Substitutions in an antibody Fv designed against an MmcQ/YjbR family protein

The target was an MmcQ/YjbR family DNA-binding protein from Actinomycetes.

Target sequence: MATWEDVRRLVSALPGTEERPSYGGRPSWRAGGGMVVWDRPLGARDREQLGEDAPPEDEPLLGVRVADEGVKAALPAEEADAVLTVPHLDGTPVVLVRLRRVRPDLLAELVEEAWRCRAPRRLVAARDADAADGVRPPASPTGGRP

Starting Fv, with the heavy chain (HC) and light chain (LC) each numbered sequentially: VH: QVQLQESGPGLVKPSETLSLTCTVSGFSIGLEGFHWVRQAPGKGLEWLGVINFFDETSYNTPFTSRLTISVDTSKNQFSLKLSSVTAADTAVYYCARQDEDDEFHWGQGTLVTVSS VL: EIVLTQSPDFQSVTPKEKVTITCRASQSVGSYLHWYQQKPDQSPKLLIKHTSELASGIPSRFSGSGSGTDFTLTINSLEAEDAATYYCQQLNYESVTFGQGTKLEIK

All structures and effects on binding described here came from a structure prediction model, not from laboratory measurement.

1. The first round combined HC F53N in CDR-H2 with HC D101N in CDR-H3, and the pair was predicted to impair binding. HC Phe53 had rested against target Asp46 and His88, whereas the smaller asparagine only grazed target Arg40, Gly43 and His88. Its neighbor, HC Phe54, lost contact with target Gly43. Neutralizing HC Asp101 turned its salt bridge with target Arg118 into a hydrogen bond. The loss of either the aromatic surface or the charge could have been responsible. The starting Fv remained the working design.

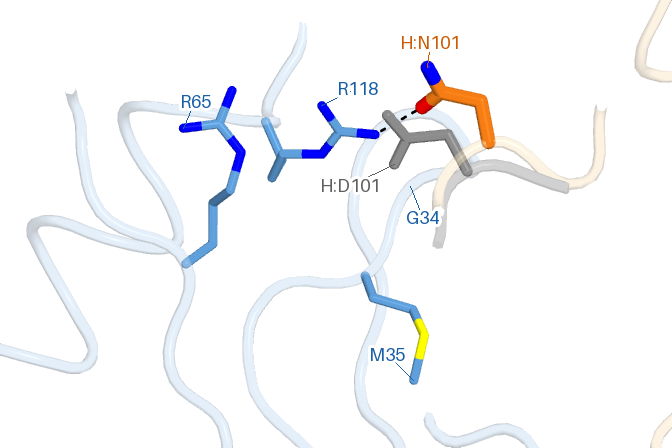
HC D101N near target Met35, Arg65 and Arg118, with the old side chain in gray, the new one in orange and target residues in blue. In every panel, a dashed line is a polar contact in that particular model; only those that persist from model to model count as bonds in the text.

2. With LC Y32R in CDR-L1, predicted affinity was much lower. The tyrosine had hydrogen-bonded to target Glu18 and lain against Glu18, Arg20 and Arg30 on the target's strands. The variant could not be placed on the target with confidence, so its contacts were unknown. Although arginine can pair with glutamate, here it probably brought positive charge too near two target arginines while removing the ring that had packed against them. The tyrosine was kept.

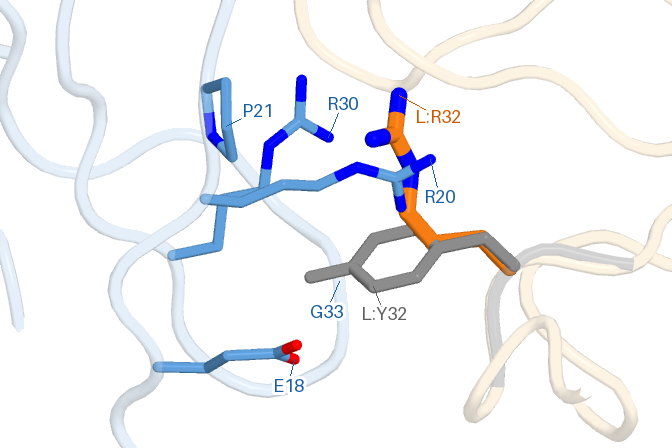
LC Y32R, laid onto the earlier design's pose, beside target Glu18, Arg20 and Arg30.

3. The substitution LC N92D in CDR-L3 left predicted affinity essentially unchanged. Asparagine and aspartate both made only marginal contact with target Arg20. The added negative charge formed no salt bridge, suggesting that a nearby opposite charge offers little unless the side chains actually meet. The substitution was not adopted.

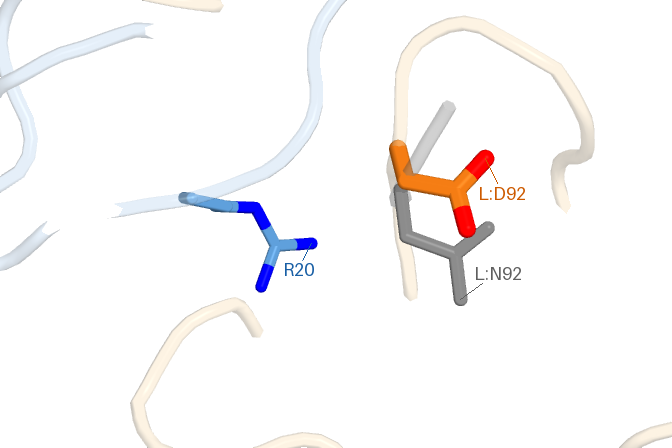
LC N92D beside target Arg20.

4. Together, HC D101K and LC N92L were expected to reduce affinity. Lysine replaced the salt bridge to target Arg118 with two positive charges at close range, while leucine, like the asparagine before it, only brushed target Arg20. The Fv shifted on the target: HC Gln98 lost its hydrogen bond and packing with target Tyr23, which now met HC Glu56 and LC Glu94. Charge repulsion was a plausible cause, although this round did not separate the two substitutions. Both were discarded.

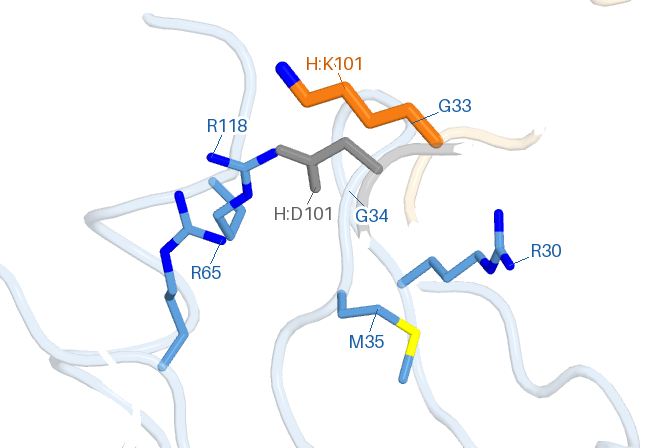
HC D101K near target Arg30, Met35, Arg65 and Arg118.

5. HC S58F in CDR-H2 was predicted to improve binding. Serine had made no consistent contact with the target, but phenylalanine reached target Tyr23, probably burying more of that aromatic ring. In CDR-H1, HC Ser28 gained a hydrogen bond to target His88, and HC Ile29 settled against target Trp38 and Thr92. These gains apparently outweighed some lost packing, including that between HC Gln98 and target Tyr23. This variant became the working design.

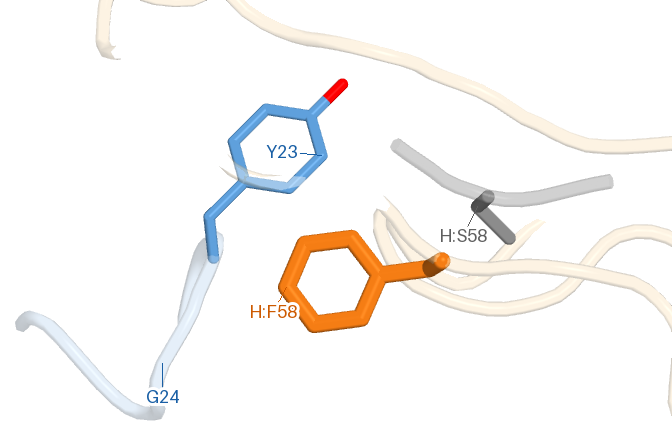
HC S58F beside target Tyr23 and Gly24.

6. Predicted affinity was lower after LC S31K in CDR-L1. The serine had no regular partner, and the lysine only skimmed target Glu18 and Gly33, forming no salt bridge. New contacts appeared between HC Leu31 and target Thr92 and between the backbones of HC Glu100 and target Met35, but those recently gained by HC Ser28 and Ile29 disappeared. The local contacts did not clearly explain the result. The serine stayed.

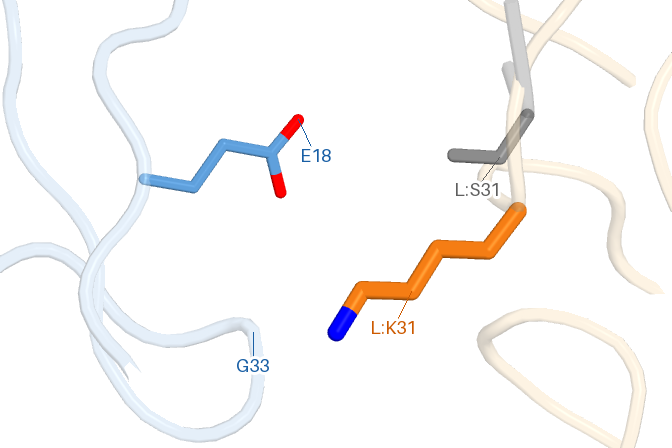
LC S31K near target Glu18 and Gly33.

7. This round paired HC G33N in CDR-H1 with HC F58Y, a combination expected to reduce affinity. HC Gly33 had formed a backbone hydrogen bond to target Tyr23, whereas asparagine simply packed against that residue. HC Tyr58 preserved the ring contact with target Tyr23 and added a hydrogen bond to the backbone of target Gly24. HC Leu31 gained packing, but HC Ser28 and Ile29 again lost contacts. Adding a side chain at the glycine may have disturbed CDR-H1, though the tyrosine could not be excluded as a cause. Neither was retained.

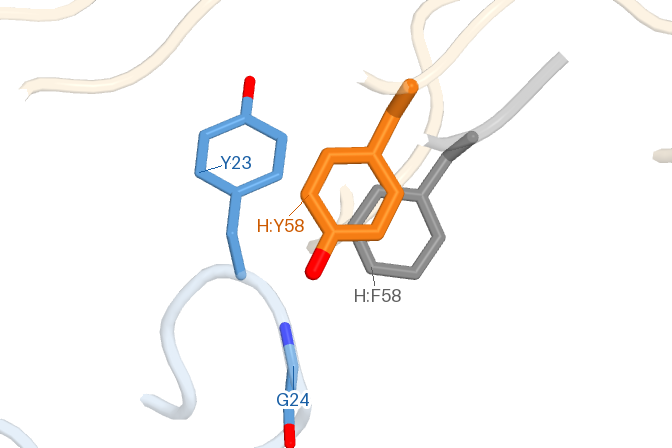
HC F58Y beside target Tyr23 and Gly24.

8. On its own, HC D101R was predicted to impair binding. In the model of the working design, HC Asp101 lay only loosely against target Arg30, Gly33, Gly34 and Arg118. Arginine made closer contacts, hydrogen-bonding to the backbone of target Gly32 and packing against target Gly33, but it placed positive charge beside target Arg118. Although HC Glu100 formed a salt bridge with that residue, CDR-H1 lost contacts with target Tyr23, Trp38 and His88. As in round 4, the result suggested that this site disfavored a basic side chain. The aspartate was retained.

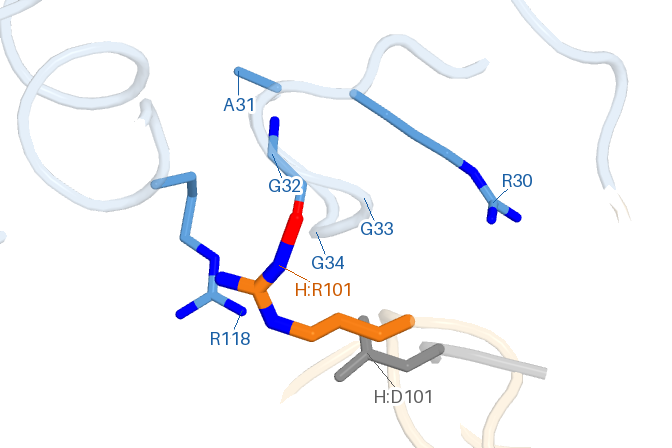
HC D101R among target Arg30, Gly32, Gly33 and Arg118.

9. When HC D101R was combined with LC Y93Q in CDR-L3, predicted affinity was lower than that of the working design. The arginine again lay near target Arg118. LC Tyr93 had covered the target strand from Arg20 to Tyr23 and hydrogen-bonded to target Arg30. Glutamine kept only the packing with target Pro21 and Ser22, adding a backbone hydrogen bond with target Gly24. Because the arginine was already unfavorable alone, this round could not establish the glutamine's contribution. The pair was dropped.

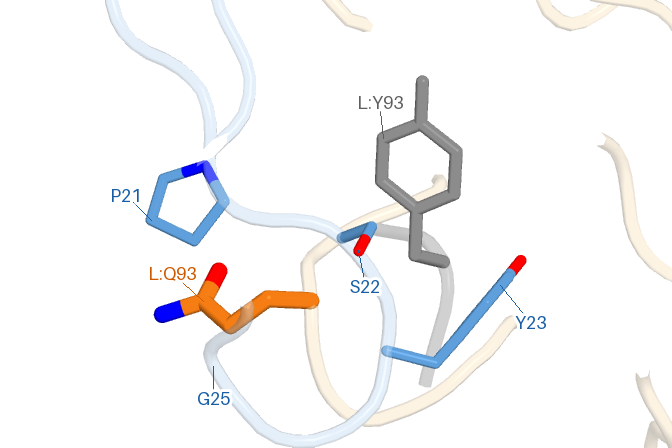
LC Y93Q near target Pro21, Ser22 and Tyr23, with the old binder laid onto the new pose.

10. Tested alone, LC Y93Q was expected to reduce affinity. Of the tyrosine's contacts, only the packing against target Ser22 survived. LC Tyr32 and His50 gained contacts with target Gly33, while HC Ile29 lost its packing against target Trp38, Thr92 and Val94. A flexible amide apparently could not replace a broad ring lying along the strand. The working design was unchanged.

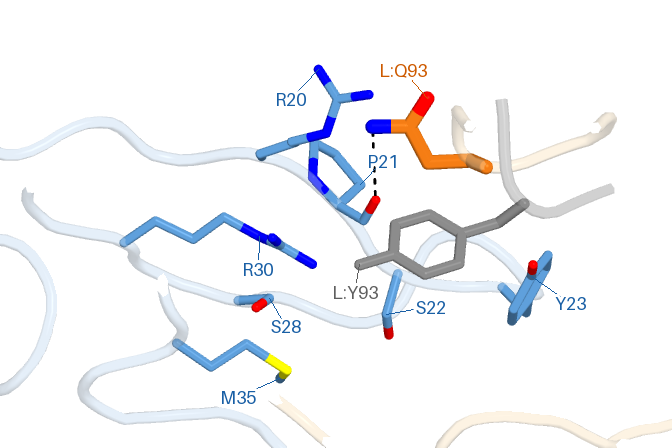
LC Y93Q beside target Arg20, Pro21, Ser22, Tyr23 and Arg30.

11. LC Y93I was predicted to impair binding severely. Isoleucine packed only against target Pro21 and had no hydroxyl to bond with target Arg30. Contacts formed elsewhere, including one between HC Thr73 and target Arg45, but CDR-H1 lost interactions with target Tyr23, Trp38 and His88. With both a polar and an aliphatic replacement disfavored, the position seemed to depend on tyrosine's combination of reach, flat surface and hydrogen bonding. LC Tyr93 was kept.

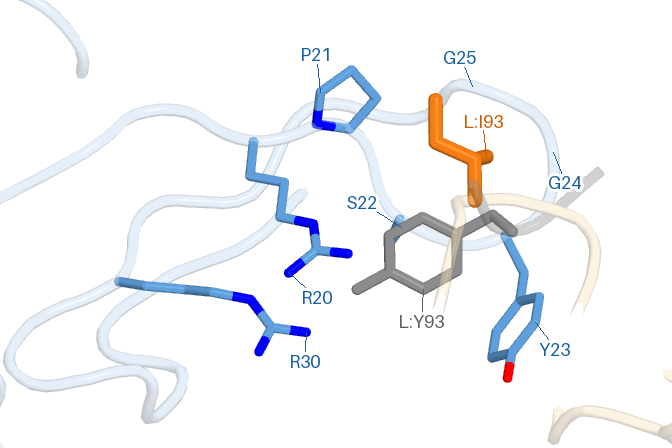
LC Y93I beside target Arg20 through Gly25 and Arg30.

12. HC F53Y and HC D55E, both in CDR-H2, were together expected to enhance affinity. HC Phe53 had been lying against target Arg40, Gly43 and His88. Tyrosine retained the contacts with target Arg40 and His88 and, in place of Gly43, engaged Asp46 on a target helix through packing and a hydrogen bond. Neither acidic residue at HC position 55 made consistent contact with the target. The new hydroxyl was therefore a plausible explanation, but neither substitution was tested alone. Both entered the working design.

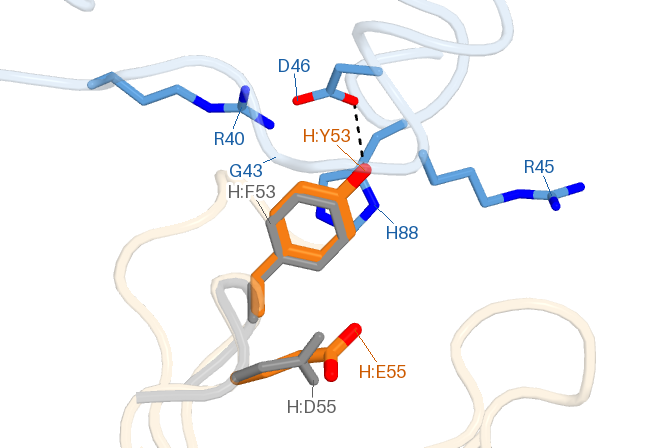
HC F53Y and HC D55E with target Arg40, Gly43, Arg45, Asp46 and His88.

13. Introducing HC S28P into CDR-H1 gave a lower predicted affinity. In the working design, the serine lightly touched target His88, Leu89 and Thr92, while proline made only a glancing contact with target Asp90. Such faint contacts explained little, although proline may have restricted the loop's backbone unfavorably. The substitution was rejected.

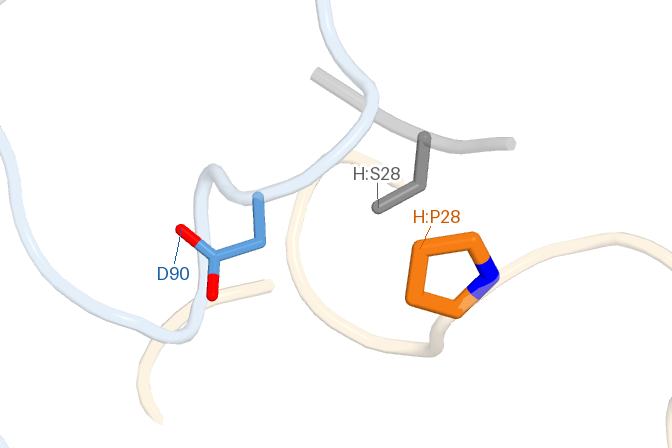
HC S28P near target Asp90, with the old binder laid onto the new pose.

14. LC V96L in CDR-L3 was expected to reduce affinity sharply. Neither valine nor leucine made sustained contact with the target. Nevertheless, LC Tyr93 lost its packing against target Arg20 and Ser22, and HC Asn52 lost contact with target Tyr23, while HC Phe58 and Gln98 gained contacts nearby. The effect was presumably indirect, with the larger side chain displacing the loops around the target strand. The valine was retained.

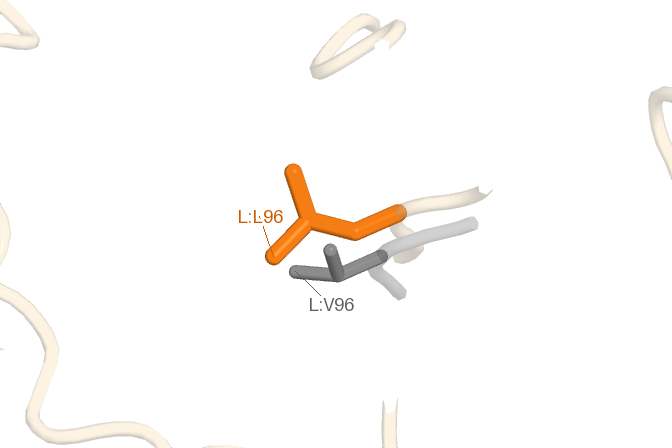
LC V96L, with no target residue close enough to be drawn.

The best design overall was that of round 12, carrying HC F53Y, D55E and S58F with an unchanged light chain. Its predicted affinity was much higher than that of the starting Fv, and its interface was modeled with confidence.

Final sequence: VH: QVQLQESGPGLVKPSETLSLTCTVSGFSIGLEGFHWVRQAPGKGLEWLGVINYFEETFYNTPFTSRLTISVDTSKNQFSLKLSSVTAADTAVYYCARQDEDDEFHWGQGTLVTVSS VL: EIVLTQSPDFQSVTPKEKVTITCRASQSVGSYLHWYQQKPDQSPKLLIKHTSELASGIPSRFSGSGSGTDFTLTINSLEAEDAATYYCQQLNYESVTFGQGTKLEIK

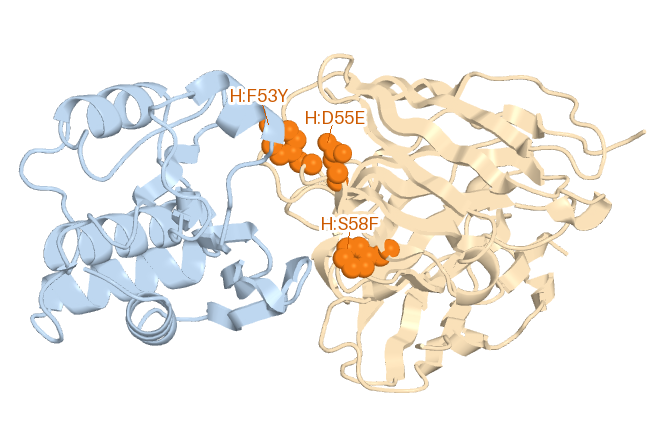
The final complex, with the target in pale blue, the binder in pale orange and side chains that differ from the start as orange spheres.

The predictions favored aromatic side chains over the target's strands: tyrosine at LC 32 against target Glu18 and Arg20, tyrosine at LC 93 along target Arg20 to Tyr23, and phenylalanine at HC 58 against target Tyr23. They also favored tyrosine at HC 53 beside target Asp46 and His88, at least when accompanied by HC Glu55. In the final model, HC Ile29 and Leu31 supplied hydrophobic packing against target Trp38, and HC Phe54 covered the target loop from Arg40 to Gly43, although these binder positions were never varied.

Acidic side chains complemented the target's arginines. Aspartate was preferred at HC 101, facing target Arg118. Among unvaried positions, HC Glu56 paired with target Arg26, and HC Asp102 with target Arg20 and Arg30. The predictions argued against positive charge at HC 101, LC 31 or LC 32, against removing the interface's aromatic rings, and against substitutions likely to reshape the binding loops: proline at HC 28, leucine for valine at LC 96 and, less certainly, asparagine for glycine at HC 33.